Recognition of a strand edge on Rrp46 by a minibinder

The exposed edge of a beta sheet poses two chemical problems at once. Its backbone groups need precisely aligned hydrogen-bond partners to replace water, and the side chains on either face of the sheet need a complementary surface. A 65-residue minibinder met such a site on the exosome complex exonuclease Rrp46 from Encephalitozoon. All structures and outcomes here were computed by a predictive model rather than measured, and real binding may differ.

Target sequence: MEIKTGMVEKALSSCYLKTNKTSVICSIHFEQKGETDSWVEVNFSDVLPLKVCSPIVSIADSLLSSKSRSTKIKVSFHAVKYGEDLFSCLVNSFSMCVILSGIRVVDTICSGTVYAGKDGISLAGGPDLLPLHMVYVIHRKRIMQVHFDGILDSTLLADATEKLVHRCIEQSVLMKSKVEDVVNDIVNG

Starting binder sequence: MKLEIEKIRVRKKGDGSHFQFELIFEDFTPEEQIKIVKLIFEIALKNPDMSIKEIAEEAIKELKS

Backbone model:
């Protein structure tokens, strides 16, 4: 997983996130809020399936909405390359943007993807494998969302969920390492 | 122990089912969360007319049994 930051000049924060399968850009801006505006606006530059967009809008609303704030938060996504882990990449790029923006949130989120087949759960994709995604709240250790599409034996779901929690925690460690690198570059540069 | 399900979507698509949960847990261990995700799926699939509140209550009941 490759992460680059600060590429959008007028944004509070921006994140380019790349995996072997997927590449995405997320950016966060403040805007003046009108009386009838929502506190959070989420924009996708590409036409993406509702099953991808709707959960991300729900996450952004849950984490960023505040009646005490006079400014609107605008989150923008651009998918450069589409892979089976697109949902997780979008969530993780958003989480990176929130962390780097300085916006105060109750907790930090992360996301991971695992793949189910007849022979069990795989961390790598492949033919005839079903992708399953999770959104995980890191410090409170809580499953926030679980997504999948297809036929799954319920005996595999518990194993998949356990492996998804572990995968999400692994992503959070990589993200924390990148935040530390960004902070160190600022201090030493 | 408190479980709020904010969203369940279960629909049949070809030979499979599409499913999405949005969950709020209070006072669940990580192991309990893993088990209850399975229970929510099973209850929702078997009972398409059951409300979100009823699914959450039944899942907690089964977890405790």
């Amino acid at each position: 997983m490759e992460i680059k930051t600060g590429m959008v000049e007028k944004a509070l924060s921006s994140c380019y996130l790349k995996t072997n399968k997927t590449s995405v850009i997320c950016s966060i801006h403040f805007e003046q809020k009108g009386e009838t505006d929502s506190w959070v606006e989420v924009n996708f530059s590409d036409v993406l399936p509702l099953k991808v967009c709707s959960p991300i809008v729900s996450i952004a609303d849950s984490l960023l909405s505040s009646k005490s704030r006079s400014t609107k938060i605008k989150v923008s996504f651009h998918a450069v390359k589409y892979g089976e882990d697109l949902f997780s990449c979008l969530v993780n790029s958003f989480s990176m943007c929130v962390i780097l923006s300085g916006i105060r949130v109750v907790d930090t989120i992360c996301s991971g993807t695992v793949y189910a087949g007849k022979d069990g759960i795989s961390l790598a994709g492949g033919p005839d494998l079903l992708p399953l995604h999770m959104v995980y709240v890191i410090h409170r250790k809580r499953i926030m969302q679980v997504h999948f599409d297809g036929i799954l034996d319920s005996t595999l779901l518990a194993d998949a969920t356990e492996k998804l929690v572990h995968r999400c925690i692994e992503q959070s460690v990589l993200m924390k390492s990148k935040v530390e690198d960004v902070v160190n570059d600022i201090v030493n540069g | 122990m408190k479980l709020e399900i904010e969203k369940i979507r279960v629909r049949k698509k070809g030979d499979g089912s599409h499913f999405q949960f949005e969950l709020i847990f209070e006072d669940f261990t990580p192991e309990e969360q893993i088990k209850i995700v399975k229970l929510i799926f099973e209850i929702a699939l078997k009972n398409p007319d059951m409300s979100i509140k009823e699914i959450a209550e039944e899942a907690i009941k089964e977890l405790k049994s």

In the starting model, the binder's second strand paired with the target's edge, with backbone hydrogen bonds from binder S17, F19, F21 and L23 to target G150, F148, V146 and M144, respectively. The binder's first helix lay against that strand and the target helix carrying L157 and T161. A script chose the mutations, applying each set to the best binder so far, called the baseline.

D15->P + F21->Y + E42->G made predicted binding much weaker. Binder F21 had paired with target V146, loop residue D15 had grazed target I151, and helical E42 had rested on target S154. The mutant could not be placed reliably. A hydroxyl in nonpolar surroundings, a constrained loop or a helix loosened by glycine could each have been responsible.

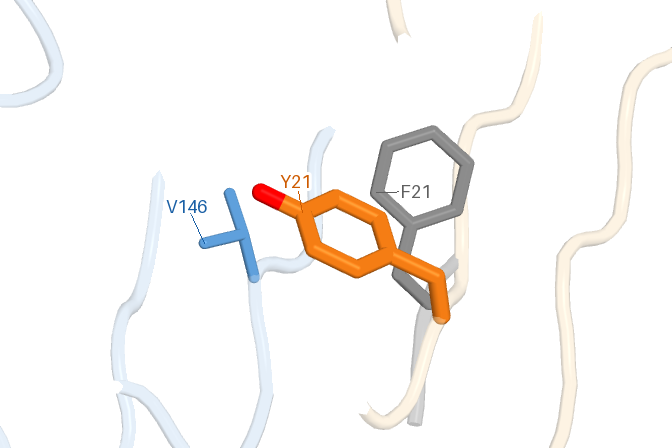
F21->Y beside target V146, with the old side chain gray, the new one orange and the target blue. Dashes in these pictures mark polar contacts in a single prediction; the text goes by what most predictions agree on, which may be fewer bonds.

With L23->D + F25->Y, predicted binding was also far weaker, and no dependable binding mode emerged. On the binder's second strand, L23 had paired with target M144, while F25 had bonded through its backbone to target R142 and leaned on I143. Aspartate forms strands poorly and is costly to remove from water, which may have upset the pairing.

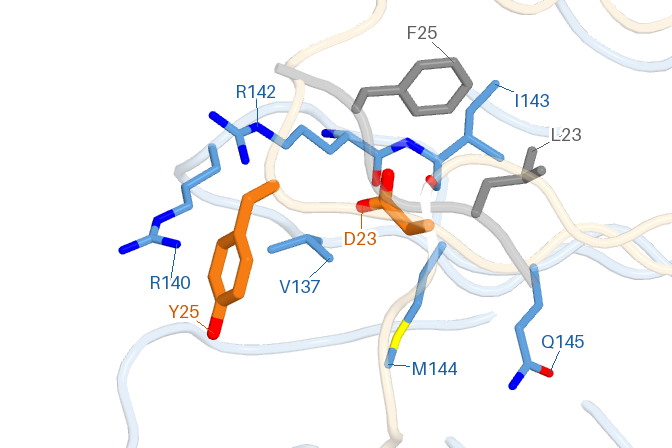
L23->D + F25->Y, overlaid on the baseline pose, with target V137, R140, R142, I143, M144 and Q145.

S17->K + E42->L sharply weakened predicted binding. Binder S17 had held one end of the strand pairing at target G150, and E42 had met the polar target S154, for which leucine offers no hydrogen bond. The mutant's position was uncertain, so the cause remained open.

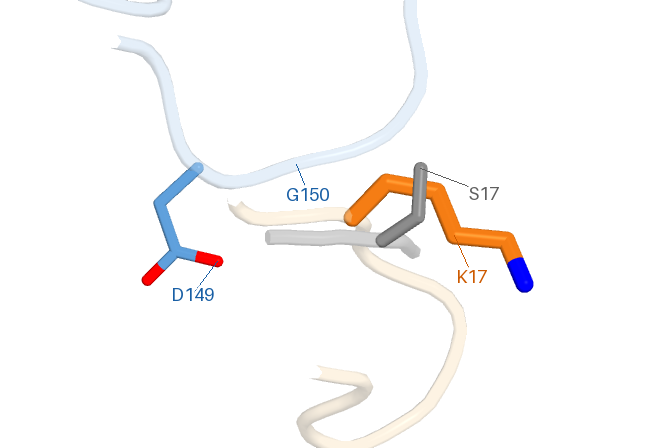
S17->K, overlaid on the baseline pose, near target D149 and G150.

K13->N + Q20->F left predicted binding about the same. On the binder's second strand, F20 kept the glutamine's contact with target H147 and extended to P55 and Q145, while N13 on the first strand lost a glancing contact with target D149. A gain and a loss may have cancelled, or neither mattered much. The starting design remained the baseline.

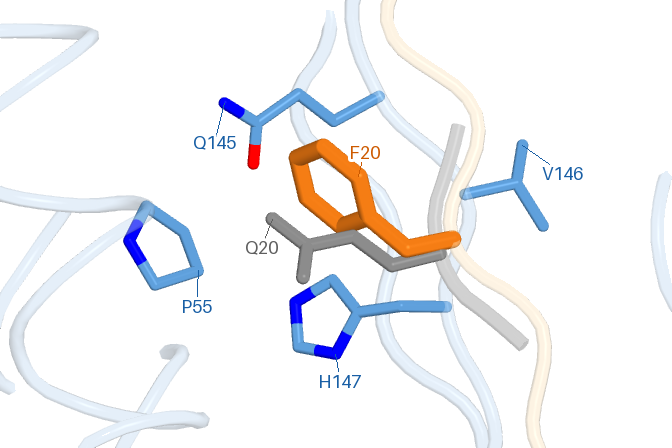
Q20->F with target P55, Q145, V146 and H147.

Predicted binding was much weaker for F19->H + L23->V + E42->N. Binder F19 had lain against target F148, L23 had paired with target M144, and E42 had touched target S154. No credible complex replaced this arrangement. The more polar histidine and shorter valine may have eroded nonpolar packing around the paired strand.

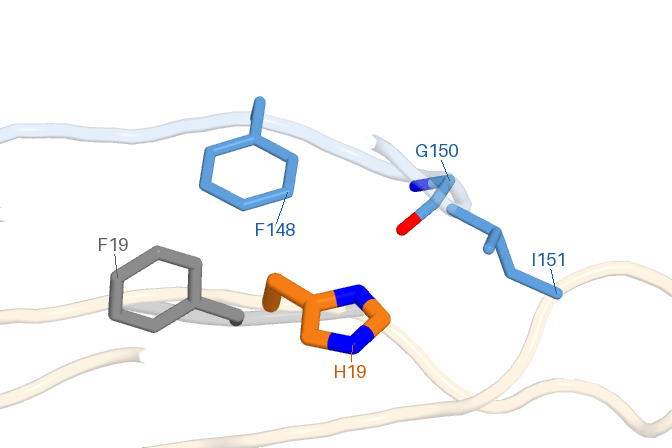
F19->H with target F148, G150 and I151.

Predicted binding was much stronger for K12->Q + F19->L + F21->A, which became the baseline. Binder L19 and A21 preserved the backbone bonds to target F148 and V146, and leucine still lay against F148. Position 12, on the binder's first strand, had no persistent contact before or after. The contacts therefore did not explain the gain. Removing bulky rings may have let the strand and helix settle more comfortably against the target, but no mutation was tested alone.

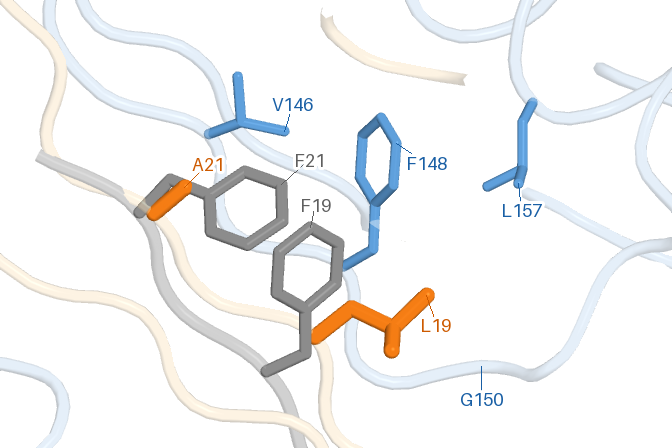
F19->L + F21->A with target V146, F148, G150 and L157.

Against this new baseline, E22->D + F25->I + V37->A gave far weaker predicted binding and no trustworthy placement. Binder E22 had hydrogen-bonded to target S58 and lain along Q145, F25 had covered target I143, and helical V37 had fitted against target V146 and T161. Every replacement was smaller, so the side chains may have fallen short of their partners.

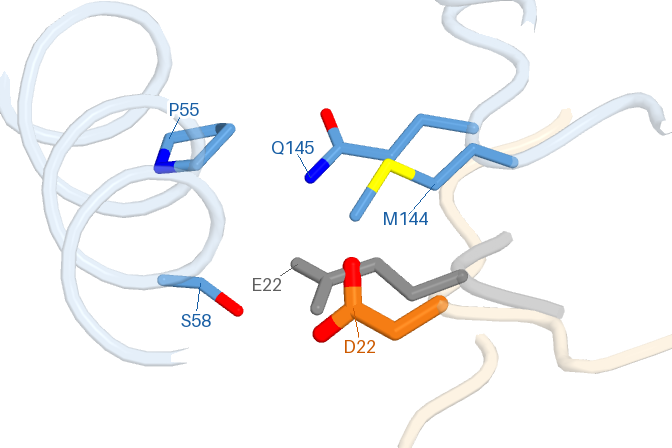
E22->D, overlaid on the baseline pose, with target P55, S58, M144 and Q145.

Q20->N + A21->I + L23->A greatly weakened predicted binding. Yet the binder strand kept its backbone bonds to target V146 and M144, and N20 added a hydrogen bond to the existing contact with target H147. The loss was not evident from these contacts. Crowding by isoleucine or a gap left by leucine could have outweighed the new bond.

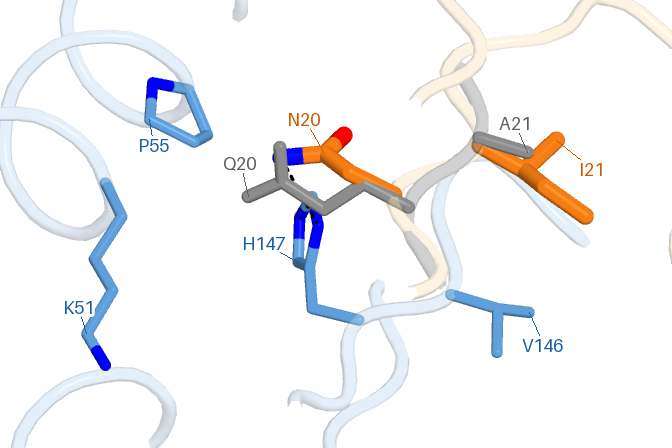
Q20->N + A21->I with target K51, P55, V146 and H147.

In the binder's first helix, F41->M + E42->Q led to much weaker predicted binding. F41 had spanned target V146, F148 and L157, whereas methionine reached only F148 and L157. Binder Q42 turned a by now marginal contact with target S154 into a hydrogen bond. That polar gain plausibly could not replace a broad, rigid ring on a hydrophobic patch.

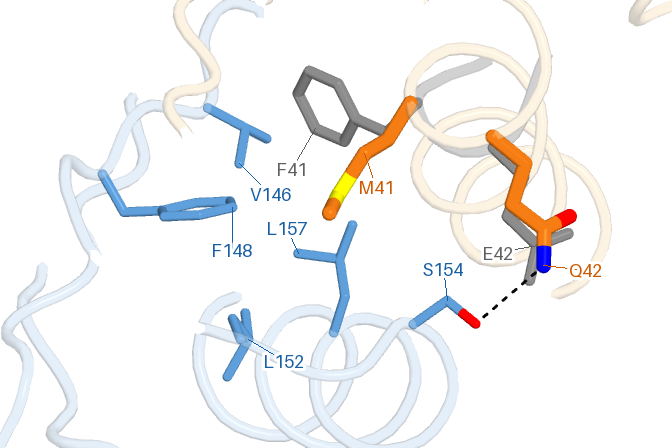
F41->M + E42->Q with target V146, F148, L152, S154 and L157.

The L23->W + Q33->D mutant was predicted to bind far more weakly and had no well-defined position. From the binder helix, Q33 had hydrogen-bonded to the backbone of target K141 and I143. Aspartate is shorter and lacks the amide's donor group, so it probably could not do the same. Tryptophan may also have crowded the pairing at target M144.

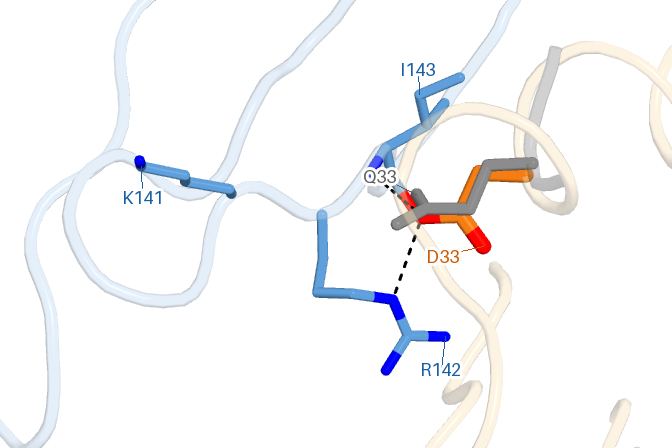
Q33->D with target K141, R142 and I143.

E22->A + E42->S produced much weaker predicted binding, with the binder in a different pose. Its E22 had engaged target S58 and Q145, but A22 lay against target D149, toward the other end of the edge. Binder S42 lost the light contact with target S154. The shift suggested that the glutamate's bond to S58 helped to locate the binder.

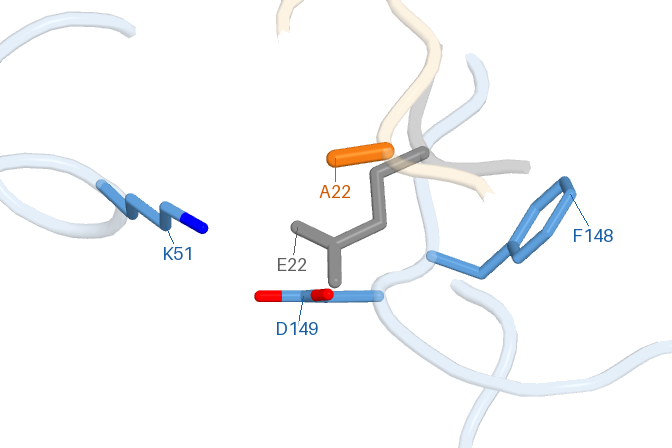
E22->A, with the baseline binder overlaid on the mutant's pose, near target K51, F148 and D149.

S17->G + Q20->F produced stronger predicted binding and was carried forward. In the baseline, binder S17 had only skimmed the target around G150, and glycine restored the backbone bond there. F20 again spread from target H147 to P55 and Q145, and binder Q12 gained a hydrogen bond to the backbone of target L152. Glycine's flexibility may have eased pairing, while a flat ring suits proline and histidine surfaces. Since Q20->F had earlier appeared in a neutral mutant, the ring alone could not be credited.

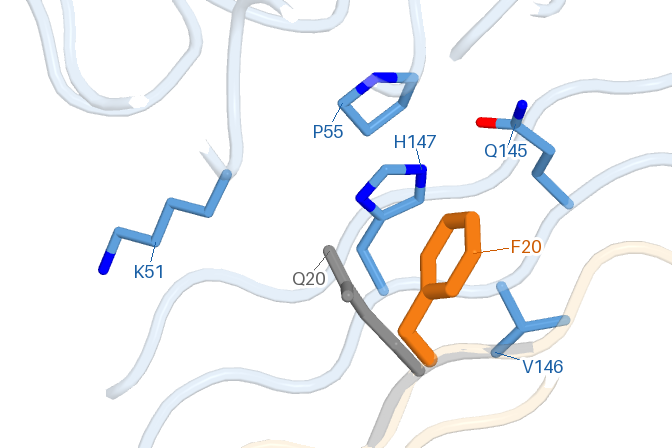
Q20->F with target K51, P55, Q145, V146 and H147.

After H18->R + F41->L, predicted binding was far weaker and the complex poorly defined. Binder H18 had sat lightly against target K51, F148, D149 and G150, and F41 had covered target V146, F148 and L157. Leucine, like methionine, may have underfilled that patch, although arginine near the target's lysine could also have been unfavorable.

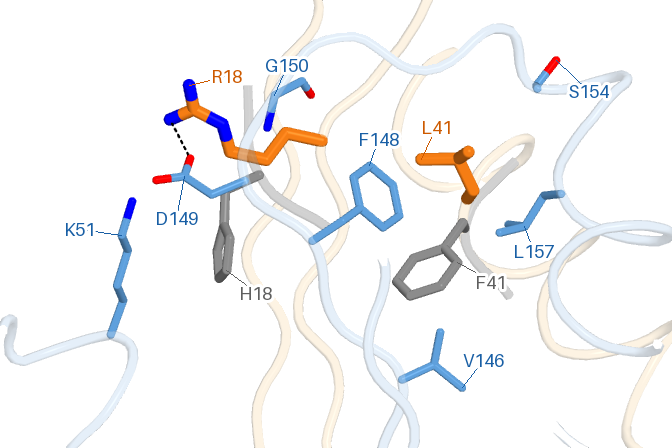
H18->R + F41->L with target K51, V146, F148, D149, G150, S154 and L157.

K7->Y + F20->Y + Q33->F weakened predicted binding severely, leaving the binder's placement in doubt. Its first-strand K7 had only brushed target S54, while F20 had rested on target P55, Q145 and H147. Phenylalanine cannot reproduce the hydrogen bonds from binder Q33 to the target backbone, a likely cost, though either tyrosine might have contributed.

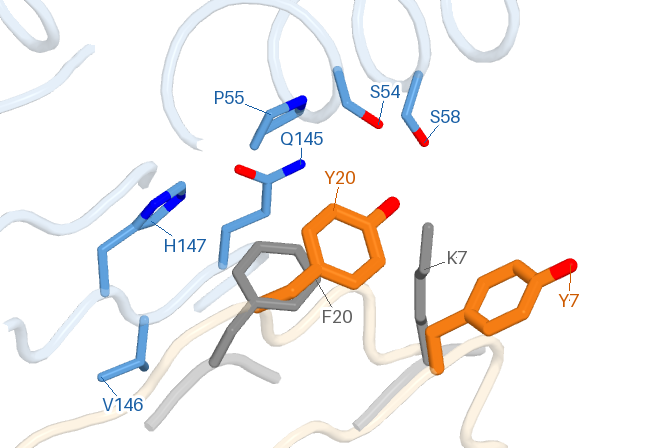
K7->Y + F20->Y, overlaid on the baseline pose, with target S54, P55, S58, Q145, V146 and H147.

For G16->Y + L19->Y + A21->F, predicted binding was much weaker, with no reliable complex. Binder G16 had just reached target I151, and L19 and A21 had paired with target F148 and V146. Returning rings to binder positions 19 and 21 may have overcrowded this face of the strand, consistent with the earlier gain on their removal, although replacing glycine confounded the comparison.

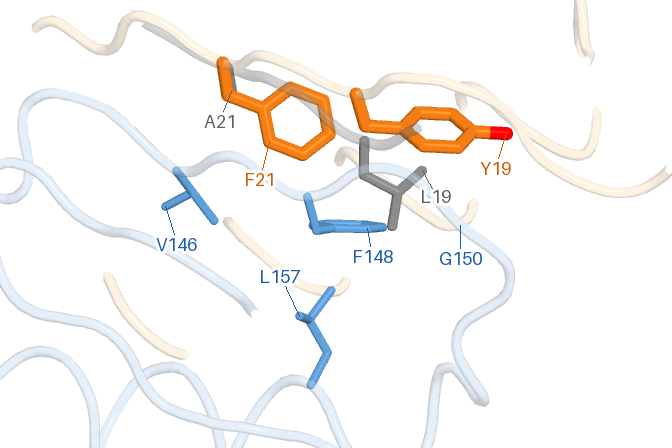
L19->Y + A21->F with target V146, F148, G150 and L157.

For V10->A + P30->V, predicted binding was stronger, and both mutations entered the baseline. Early in the binder's first helix, P30 had made no lasting contact, whereas valine met target V165, plausibly extending the hydrophobic interface. First-strand position 10 had no steady target contact in either form, though an indirect effect was possible. Binder Q12 also gained a hydrogen bond to the backbone of target G150.

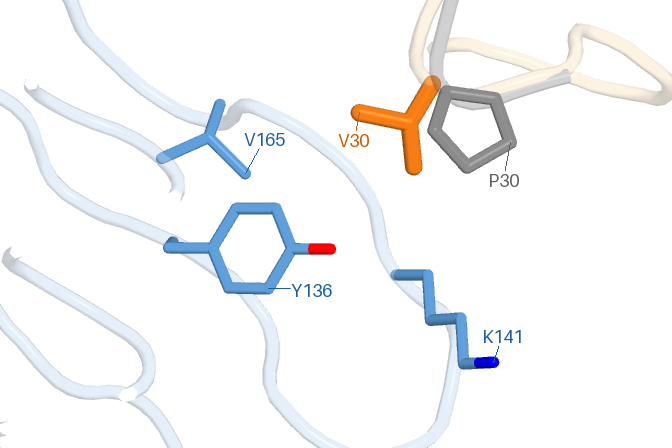
P30->V with target Y136, K141 and V165.

E6->K + D15->N + K64->N left predicted binding essentially unchanged and was not retained. On the binder's first strand, K6 newly grazed target S62. Its loop position 15 and second-helix position 64 had no persistent target contact before or after, suggesting that these charge changes were too peripheral to matter much.

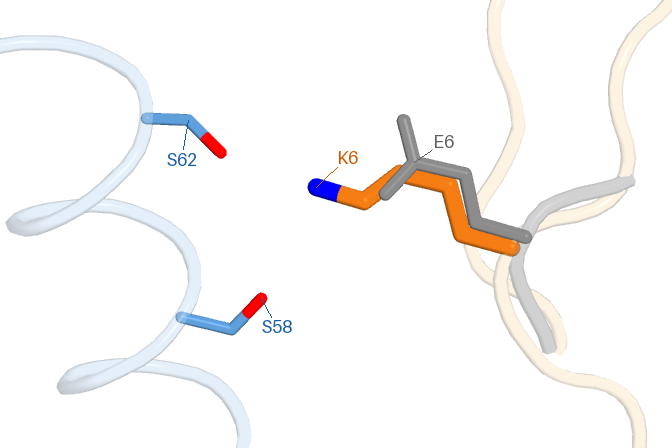
E6->K with target S58 and S62.

H18->M + E26->D + V30->F made predicted binding far weaker, and the binder found no convincing position. Its strand residues H18 and E26 had made only faint contacts, around target D149 and R142 respectively, while V30 had met target V165. Phenylalanine may have been too large there, but the effects could not be separated.

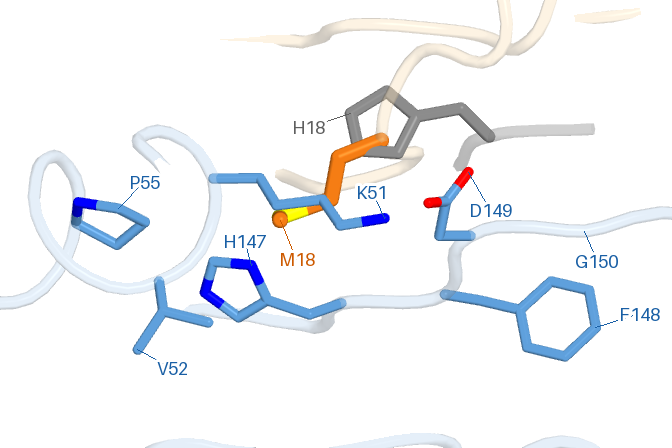
H18->M with target K51, V52, P55, H147, F148, D149 and G150.

The best design overall thus carried V10->A + K12->Q + S17->G + F19->L + Q20->F + F21->A + P30->V. Its predicted binding was much stronger than that of the starting binder, and its interface was modelled with confidence.

Final binder sequence: MKLEIEKIRARQKGDGGHLFAELIFEDFTVEEQIKIVKLIFEIALKNPDMSIKEIAEEAIKELKS

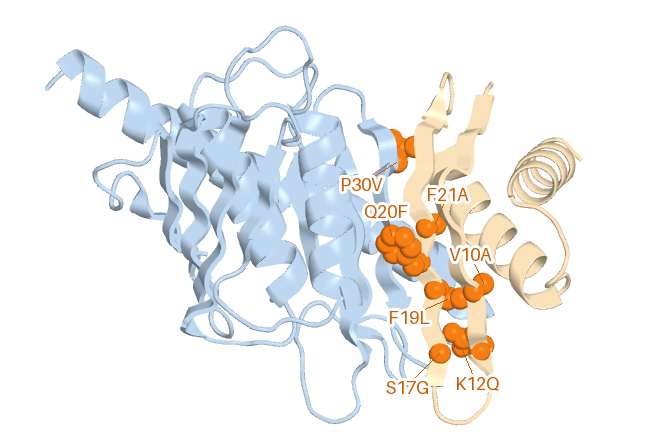
The whole final complex, with the target pale blue, the binder pale orange and side chains that differ from the start as orange spheres.

The predictions favored a binder strand whose positions 17, 19, 21 and 23 paired with the target backbone from G150 to M144, carrying glycine, leucine, alanine and leucine in that order. On the strand's opposite face, they favored an aromatic F20 over target P55 and H147 and a long, polar E22 reaching target S58 and Q145. Binder F25 covered target I143, and the amides of binder Q12 and Q33 bonded to target backbone at either end of the site. Along the helix, binder V30, I34, V37 and F41 supplied nonpolar packing, with the F41 ring spanning target V146, F148 and L157, and binder K38 also resting on L157.

Because mutations always came in groups, the features to avoid were inferred from patterns. The predictions disfavored rings at binder position 19, bulk at 21, shorter side chains at 22, and replacement of L23, F25, Q33 or F41. Every mutant that altered binder H18 or E42 also fared poorly, although their light contacts did not show why. An added hydrogen bond did not rescue predicted binding when nearby hydrophobic side chains were changed in size or shape.